Mutating a minibinder against ribosomal protein bL17

Our target is the bacterial large ribosomal subunit protein bL17.

Target sequence: MRHKHGYRKLNRTSSHRKALLKNLAIAIINEERIETTLPKAKTLRSYVEKLVTKARVGDFNAHRAIFQYLQDKEATKKLLNEIAPKFVGVNGGYTRVIKTRLRRGDASQMAFIEFVK

Starting minibinder: SARALIEYYFQLASESDEEARRILREYAGEVERLVEMMRDWDDEALERLFRLIWAYVLEHDDGGSPEEMLAALERRIREVRAENAARRAAQ

A model of the two together, with the target as the first chain:
């Protein structure tokens, strides 16, 4: 760890990327709208909409699967009790991605991702 | 399954996954007894128990001691068992 190259490989960024995606999903569940880069917002949209689809089912198996994904008790409660019930009868389209600005420094395209309800 | 539901309850009621696993190991005998009380339950009975557990977890932030968590769980199991008996009697 200390200046050692313990990780010459990529096995790797998959674990780190899953953790980042999970944290972003928790953030949008808690805040219902967040700003991030456009590529991250698009990836997050796909992930979050799968979670909402499962949360609409609402049985024990769905509940457990969502908790296994998020590993966050409060975010799981909010998704299942507050967010998903608003989408009963709706098949997809639970979020929208709205381009906003270019970030200073690197000119990355930023976007909001938010629940449509 | 009955065991998966009990394991999930402790995951929700405990402060961490580590604590939930510790409780499941340290109280394994009591957990096995509770699983036996639900032998032969169908999916509807398990779902009714799940709803009682979920309501309890939403109202109780920390679940208390392991003994309190077990007592709360057993109370809900007995409620569903009583409902099952009442439905059979009313057939």
């Amino acid at each position: 760890m200390r200046h050692k190259h313990g990780y010459r490989k990529l096995n790797r960024t998959s674990s780190h990327r899953k953790a980042l995606l999970k944290n972003l999903a928790i953030a949008i569940i808690n805040e219902e709208r967040i700003e991030t880069t456009l590529p991250k917002a698009k990836t997050l949209r796909s992930y979050v909409e799968k979670l909402v689809t499962k949360a609409r089912v609402g049985d024990f198996n769905a509940h457990r699967a969502i908790f296994q994904y998020l590993q966050d008790k409060e975010a799981t409660k909010k998704l299942l009790n507050e967010i998903a019930p608003k989408f009963v009868g709706v098949n997809g389209g639970y979020t929208r991605v709205i381009k906003t600005r270019l970030r200073r420094g690197d000119a990355s395209q930023m976007a909001f991702i938010e629940f449509v309800k | 399954s009955a065991r998966a539901l009990i394991e999930y309850y402790f995951q929700l009621a405990s402060e961490s996954d580590e604590e939930a696993r510790r409780i499941l190991r340290e109280y394994a005998g009591e957990v096995e007894r509770l699983v036996e009380m639900m032998r032969d339950w169908d999916d509807e009975a398990l779902e009714r128990l799940f709803r009682l557990i979920w309501a309890y977890v939403l109202e109780h932030d920390d679940g208390g001691s392991p003994e309190e968590m077990l007592a709360a769980l057993e109370r809900r199991i007995r409620e569903v068992r009583a409902e099952n008996a009442a439905r059979r009697a009313a057939q």

Every structure and every ranking here is a computer prediction, and none comes from a laboratory measurement.

Variant 1. We begin with Phe50His, which ranks far lower than the starting design. Phe50 sits on the binder's third helix and rests against the target's Phe60 and His63. With histidine there, the binder can no longer be placed on the target with any confidence. Histidine is still a flat ring, but it is smaller and much more polar, so the likely lesson is that this spot needs a nonpolar surface. We keep the starting design.

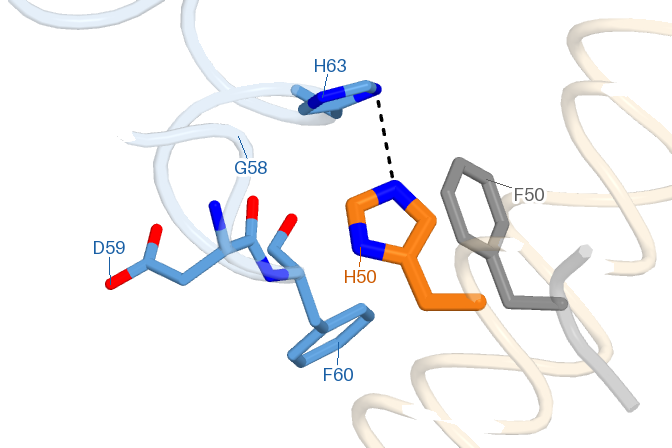
Phe50His beside the target's Gly58, Asp59, Phe60 and His63, with the old side chain in gray, the new one in orange and target residues in blue. The close-ups each come from a single predicted structure, whose polar contacts are dashed; the text counts only contacts that most of the models share.

Variant 2. Leu5Met + Leu12Met ranks higher than the starting design. Both positions lie on the binder's first helix. Met5 leans on the target's Phe60, just as the leucine did. Leu12 lay against the target's Phe67 and made a backbone hydrogen bond to Lys73, whereas Met12 fits against Phe67, Lys73, Thr76 and Lys77. That backbone bond goes, as does one from the binder's Tyr8 to the backbone of the target's His63. A longer, unbranched side chain may reach more of this surface, although the pair alone cannot tell us which mutation matters. We carry both forward as the best design so far.

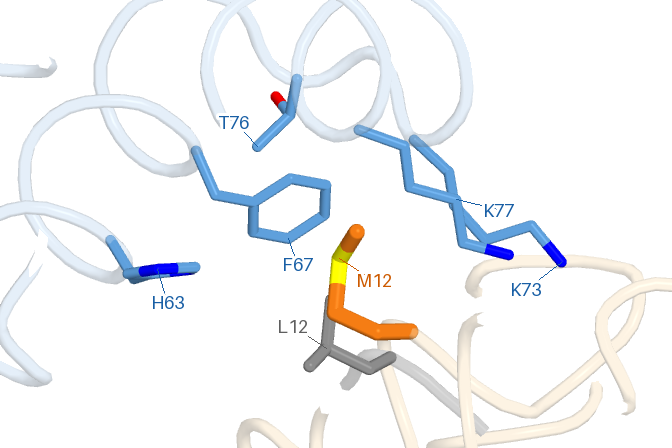
Leu12Met, shown with the target's His63, Phe67, Lys73, Thr76 and Lys77.

Variant 3. Next comes Met5Tyr + Tyr8Met, and it ranks lower than the best design so far. Tyr5 keeps the contact with the target's Phe60. One turn along the helix, the ring of Tyr8 spanned the target's Phe60, His63, Arg64 and Phe67, and methionine holds on to all of these except Phe67. Perhaps a slender chain covers this patch less well than a ring, though the extra bulk at position 5 could also be responsible. Neither mutation is kept.

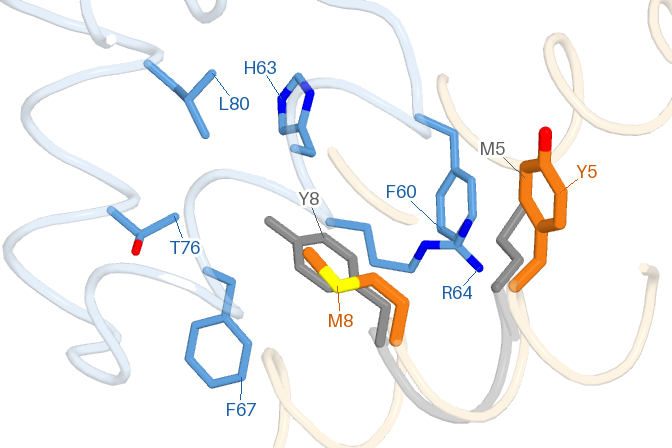
Tyr8Met and Met5Tyr among the target's Phe60, His63, Arg64, Phe67, Thr76 and Leu80.

Variant 4. With Glu47Gln + Phe50Pro, the design ranks far lower. The binder's Glu47 lay against the target's Asp59 and hydrogen-bonded to the backbone of Phe60, while Phe50 touched Asp59, Phe60 and His63. Afterwards there is no trustworthy arrangement of the two proteins to inspect. Proline is the natural suspect, since it removes the aromatic ring and lacks the backbone NH that a helix relies on. But Glu47 also loses its charge, and we cannot separate the effects. We leave both behind.

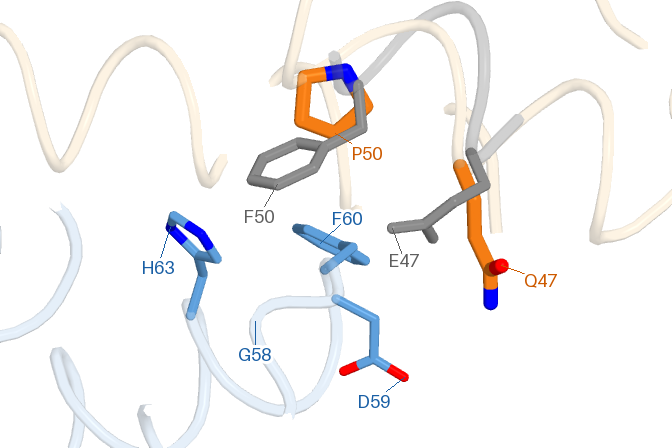
Phe50Pro and Glu47Gln, with the variant overlaid on the earlier design's pose, near the target's Gly58, Asp59, Phe60 and His63.

Variant 5. Ala4Pro ranks about level with the best design so far. Proline touches the target's Phe60 as alanine did, while the binder's Tyr8 loses touch with the target's Arg64. Position 4 is near the start of the first helix, where backbone NH groups have no helical partners to lose, and that may be why proline is tolerated. With nothing gained, alanine stays.

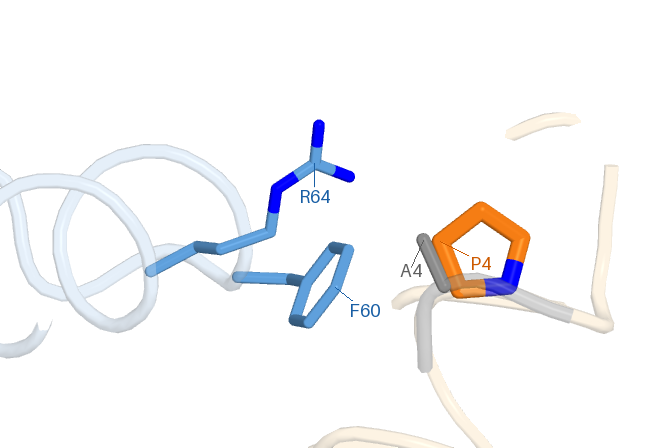
Ala4Pro next to the target's Phe60 and Arg64.

Variant 6. Now take Met12Glu + Glu47Lys, which ranks far lower. The binder's Met12 had nestled among the target's Phe67, Lys73, Thr76 and Lys77, and Glu47 had met Asp59 and the backbone of Phe60. The prediction now fails to settle on a reliable complex. On charge alone, you might like a glutamate near lysines and a lysine near an aspartate. However, Glu12 puts a charge where a nonpolar chain met an aromatic ring, and Lys47 has no carboxylate to accept a backbone hydrogen bond. Either could outweigh the attraction, and we keep neither.

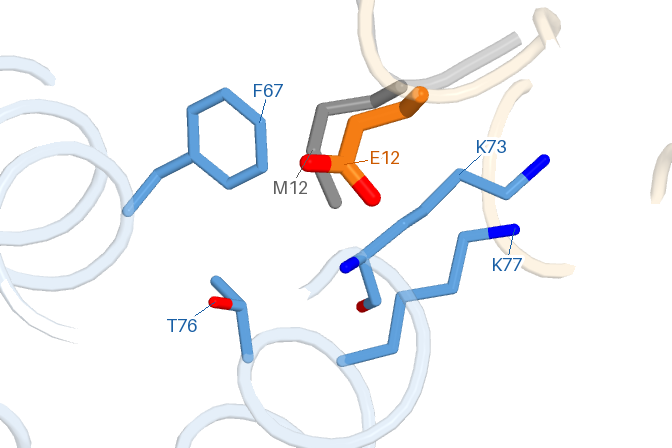
Met12Glu, with the variant superimposed on the earlier design's pose, alongside the target's Phe67, Lys73, Thr76 and Lys77.

Variant 7. The pair Met5Leu + Phe50Trp ranks far below the best design so far. Leu5 still meets the target's Phe60. Trp50 retains the target's Phe60 and His63 but no longer touches Asp59, and the binder's Tyr8 regains its hydrogen bond to the His63 backbone. These modest shifts do not explain so large a drop. The bigger ring may fit poorly where phenylalanine sat, but that is an inference from a double mutation. Met5 and Phe50 remain.

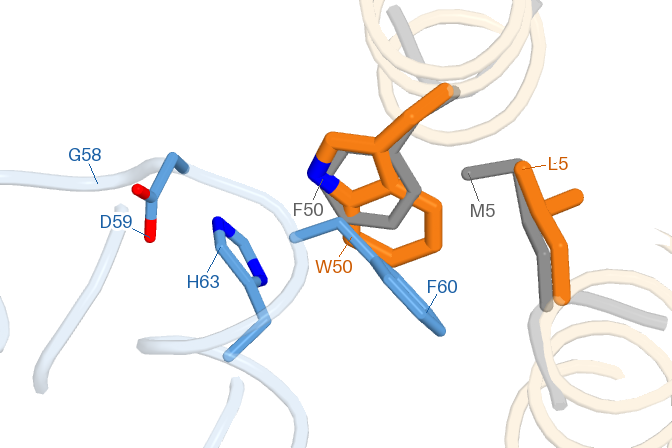
Phe50Trp and Met5Leu with the target's Gly58, Asp59, Phe60 and His63.

Variant 8. Val57Asn ranks lower. Val57, on the binder's third helix, only grazes the target's Lys77, and asparagine finds no consistent partner on the target. Around it, the binder's Trp54 comes away from Lys77, while Gln11 and Met12 gain backbone hydrogen bonds to the target's Lys73 and Lys77, respectively. So extra hydrogen bonds do not guarantee a higher rank. Valine may help by holding its nonpolar neighbors in position, and we retain it.

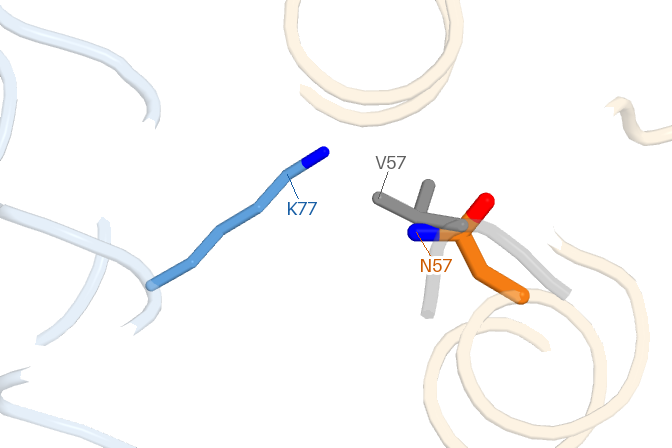
Val57Asn beside the target's Lys77.

Variant 9. For Met12Tyr + Glu47Ala, the result is a far lower rank. Tyr12 touches the target's Phe67 and Lys73 and hydrogen-bonds to the Lys73 backbone, but gives up Thr76 and Lys77. Ala47 loses the glutamate's hold on the target's Asp59 and Phe60. Elsewhere, the binder's Tyr8 gains a bond to the His63 backbone and its Asp61 a backbone bond to Lys73, while Ser14 loses its backbone bond to Lys73 and Trp54 leaves Lys77. A rigid ring at 12 may displace its neighbors, or the missing anchor at 47 may be the trouble. Both mutations are dropped.

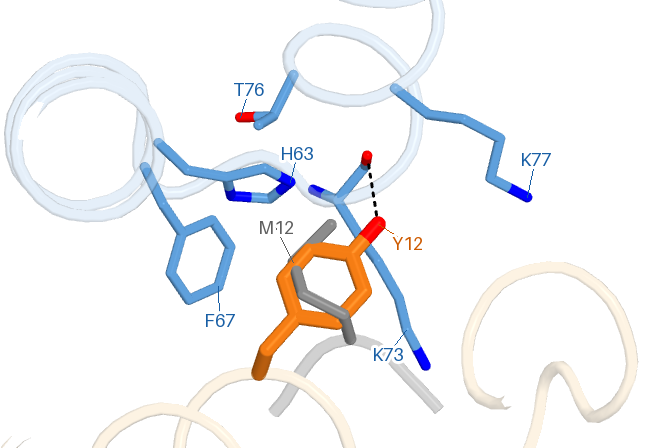
Met12Tyr among the target's His63, Phe67, Lys73, Thr76 and Lys77.

Variant 10. Leu58Asn ranks higher than the best design so far. On the binder's third helix, Leu58 simply lay against the target's Asn81, and asparagine turns that contact into a hydrogen bond. Amide side chains can both donate and accept such bonds, so a short polar residue plausibly suits this partner better than a hydrocarbon does. Compare this with the asparagine next door at 57, which had nothing to pair with. Asn58 joins Met5 and Met12 in our new best design so far.

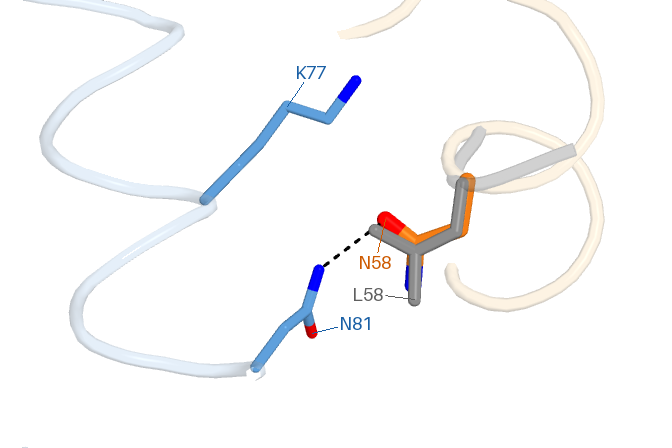
Leu58Asn with the target's Lys77 and Asn81.

Variant 11. We turn to Gln11Asp + Met12Gln, which ranks far lower. Asp11 still touches the target's Phe67, as Gln11 did. In the best design so far, Met12 lies against Phe67, Lys73 and Lys77 and has a backbone hydrogen bond to Lys73. Gln12 keeps only the interactions with Lys73. Glutamine is about as long as methionine, which suggests that length is not enough without nonpolar character, although a new charge beside the Phe67 ring may also cost something. We carry neither forward.

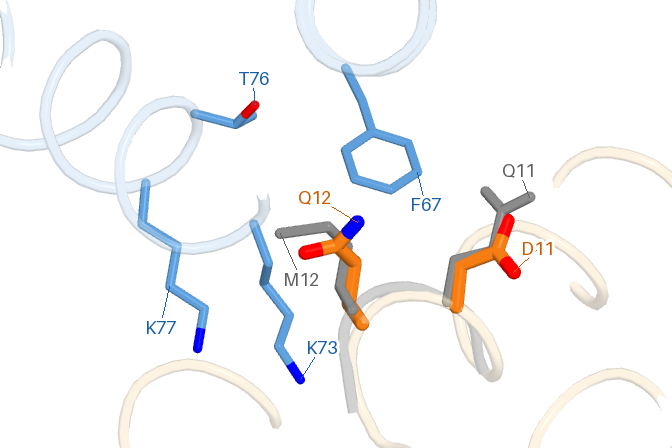
Met12Gln and Gln11Asp near the target's Phe67, Lys73, Thr76 and Lys77.

Variant 12. Asn58Tyr ranks far below the best design so far. The binder's tyrosine rests against the target's Asn81 and reaches on to hydrogen-bond with Glu82, but the bond that asparagine made to Asn81 is gone. Both leucine and tyrosine, then, lie against Asn81 without bonding to it, and both fare worse than asparagine. The likely preference is for a compact side chain paired directly with Asn81. Asn58 stays.

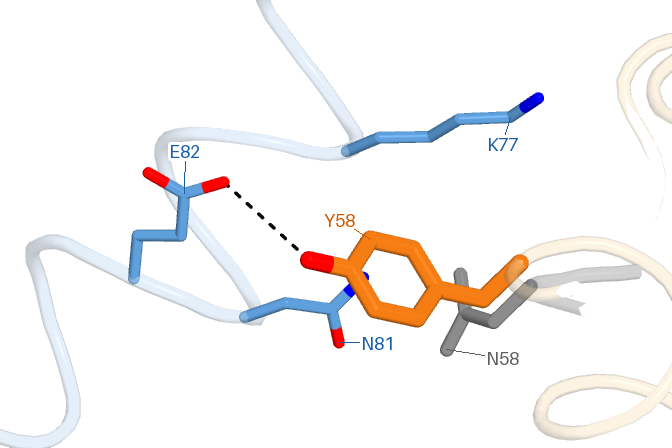
Asn58Tyr, shown with the target's Lys77, Asn81 and Glu82.

Variant 13. Met12Leu, a return to the starting residue, ranks lower. Leucine preserves the backbone hydrogen bond to the target's Lys73 but loses methionine's close fit against Phe67, Lys73 and Lys77. The binder's Tyr8 regains its bond to the His63 backbone and Trp54 picks up the target's Leu80, evidently without making up the difference. Here position 12 changes alone, so we can say that methionine itself contributes, probably through its reach and flexibility. We hold on to it.

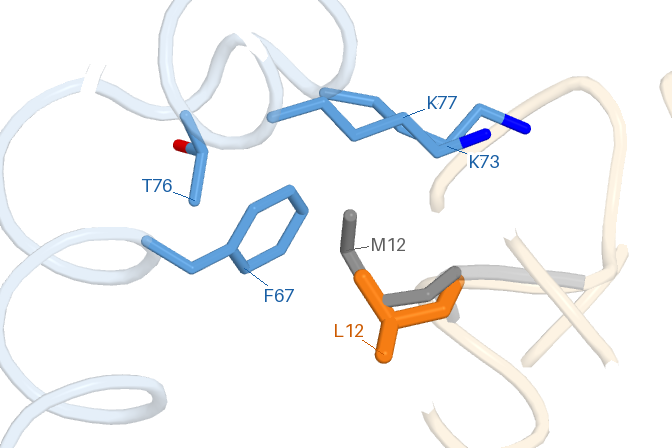
Met12Leu beside the target's Phe67, Lys73, Thr76 and Lys77.

Variant 14. Met5Leu + Ser14Ala leaves the rank essentially unchanged. Leu5 touches the target's Phe60 as methionine did. In the loop after the binder's first helix, Ala14 keeps the hydrogen bond to the target's Lys73, which makes sense because that bond uses the binder's backbone. A close approach of like charges, between the binder's Glu47 and the target's Asp59, also disappears without apparent benefit. Unless the mutations cancel out, leucine is acceptable at 5, which points toward Met12 for the gain in variant 2 and Trp50 for the drop in variant 7. The best design so far stands.

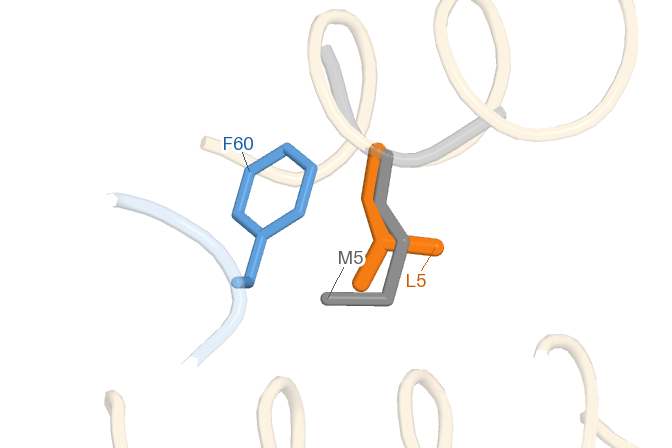
Met5Leu next to the target's Phe60.

Variant 15. With Tyr8Phe, the design ranks higher. The binder's ring still meets the target's Phe60, His63, Arg64 and Phe67, and Trp54 now reaches Leu80 as well. Chemically, all we remove is a hydroxyl, and in the best design so far it had no hydrogen bond to the target. Shedding an unpaired polar group while keeping the ring may let this region fit together better. Phe8 is carried forward.

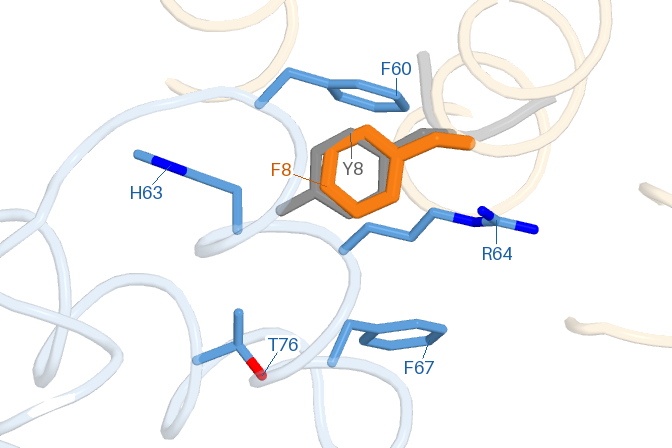
Tyr8Phe among the target's Phe60, His63, Arg64, Phe67 and Thr76.

Variant 16. Arg76Met ranks about the same as the best design so far. This position is on the binder's fourth helix, and neither arginine nor methionine makes a lasting contact with the target, which probably explains the indifference. The binder's Phe8 does lose touch with the target's Phe67, for no obvious reason. We keep the arginine.

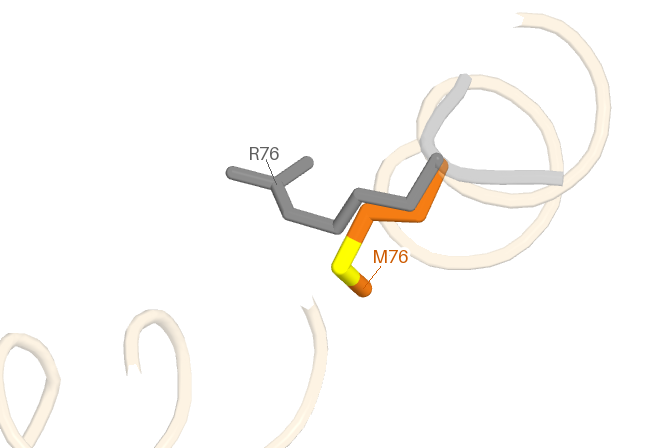
Arg76Met on the binder, with no target residue near enough to be drawn.

The overall best is therefore variant 15, which carries Leu5Met + Tyr8Phe + Leu12Met + Leu58Asn. It ranks far higher than the starting design, and its interface is predicted with confidence.

Final sequence: SARAMIEFYFQMASESDEEARRILREYAGEVERLVEMMRDWDDEALERLFRLIWAYVNEHDDGGSPEEMLAALERRIREVRAENAARRAAQ

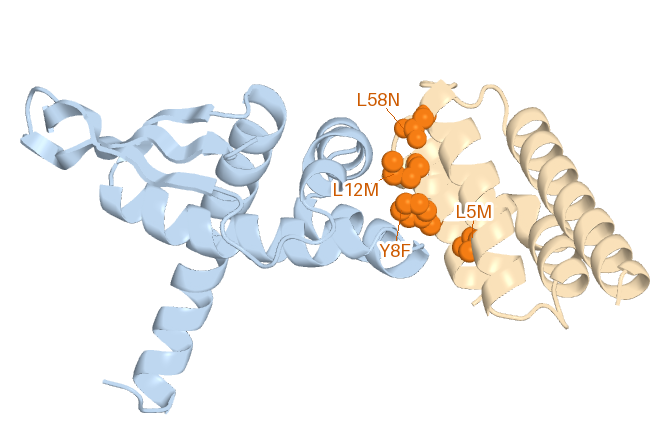
The whole final complex, with the target in pale blue, the binder in pale orange and the side chains that differ from the start as orange spheres.

So what does bL17 want from a binder? The predictions favor nonpolar cover for the target's Phe60, His63 and Phe67, supplied by the binder's first and third helices. At binder position 8 they favor phenylalanine, which also meets the target's Arg64. At 50 they favor phenylalanine too, ahead of histidine and probably of tryptophan or proline. At 12 they favor a long, flexible methionine that reaches the target's Phe67, Lys73 and Lys77. Positions 4, 5 and 14 appear more forgiving.

Around that center, the predictions favor polar groups with definite partners, most clearly the binder's Asn58 paired with the target's Asn81. The binder's Trp54 also bonds to Asn81 and lies against His63, Lys77 and Leu80, while its Arg51 bonds to the target's Gly58 backbone, though neither was mutated. Glu47, bonded to the target's Phe60 backbone, seems worth keeping, with the caution that it was never changed alone. The things to avoid, on these predictions, are a polar replacement for Phe50 or Val57, a bulky ring at 58, and probably a charged, polar or aromatic side chain at 12.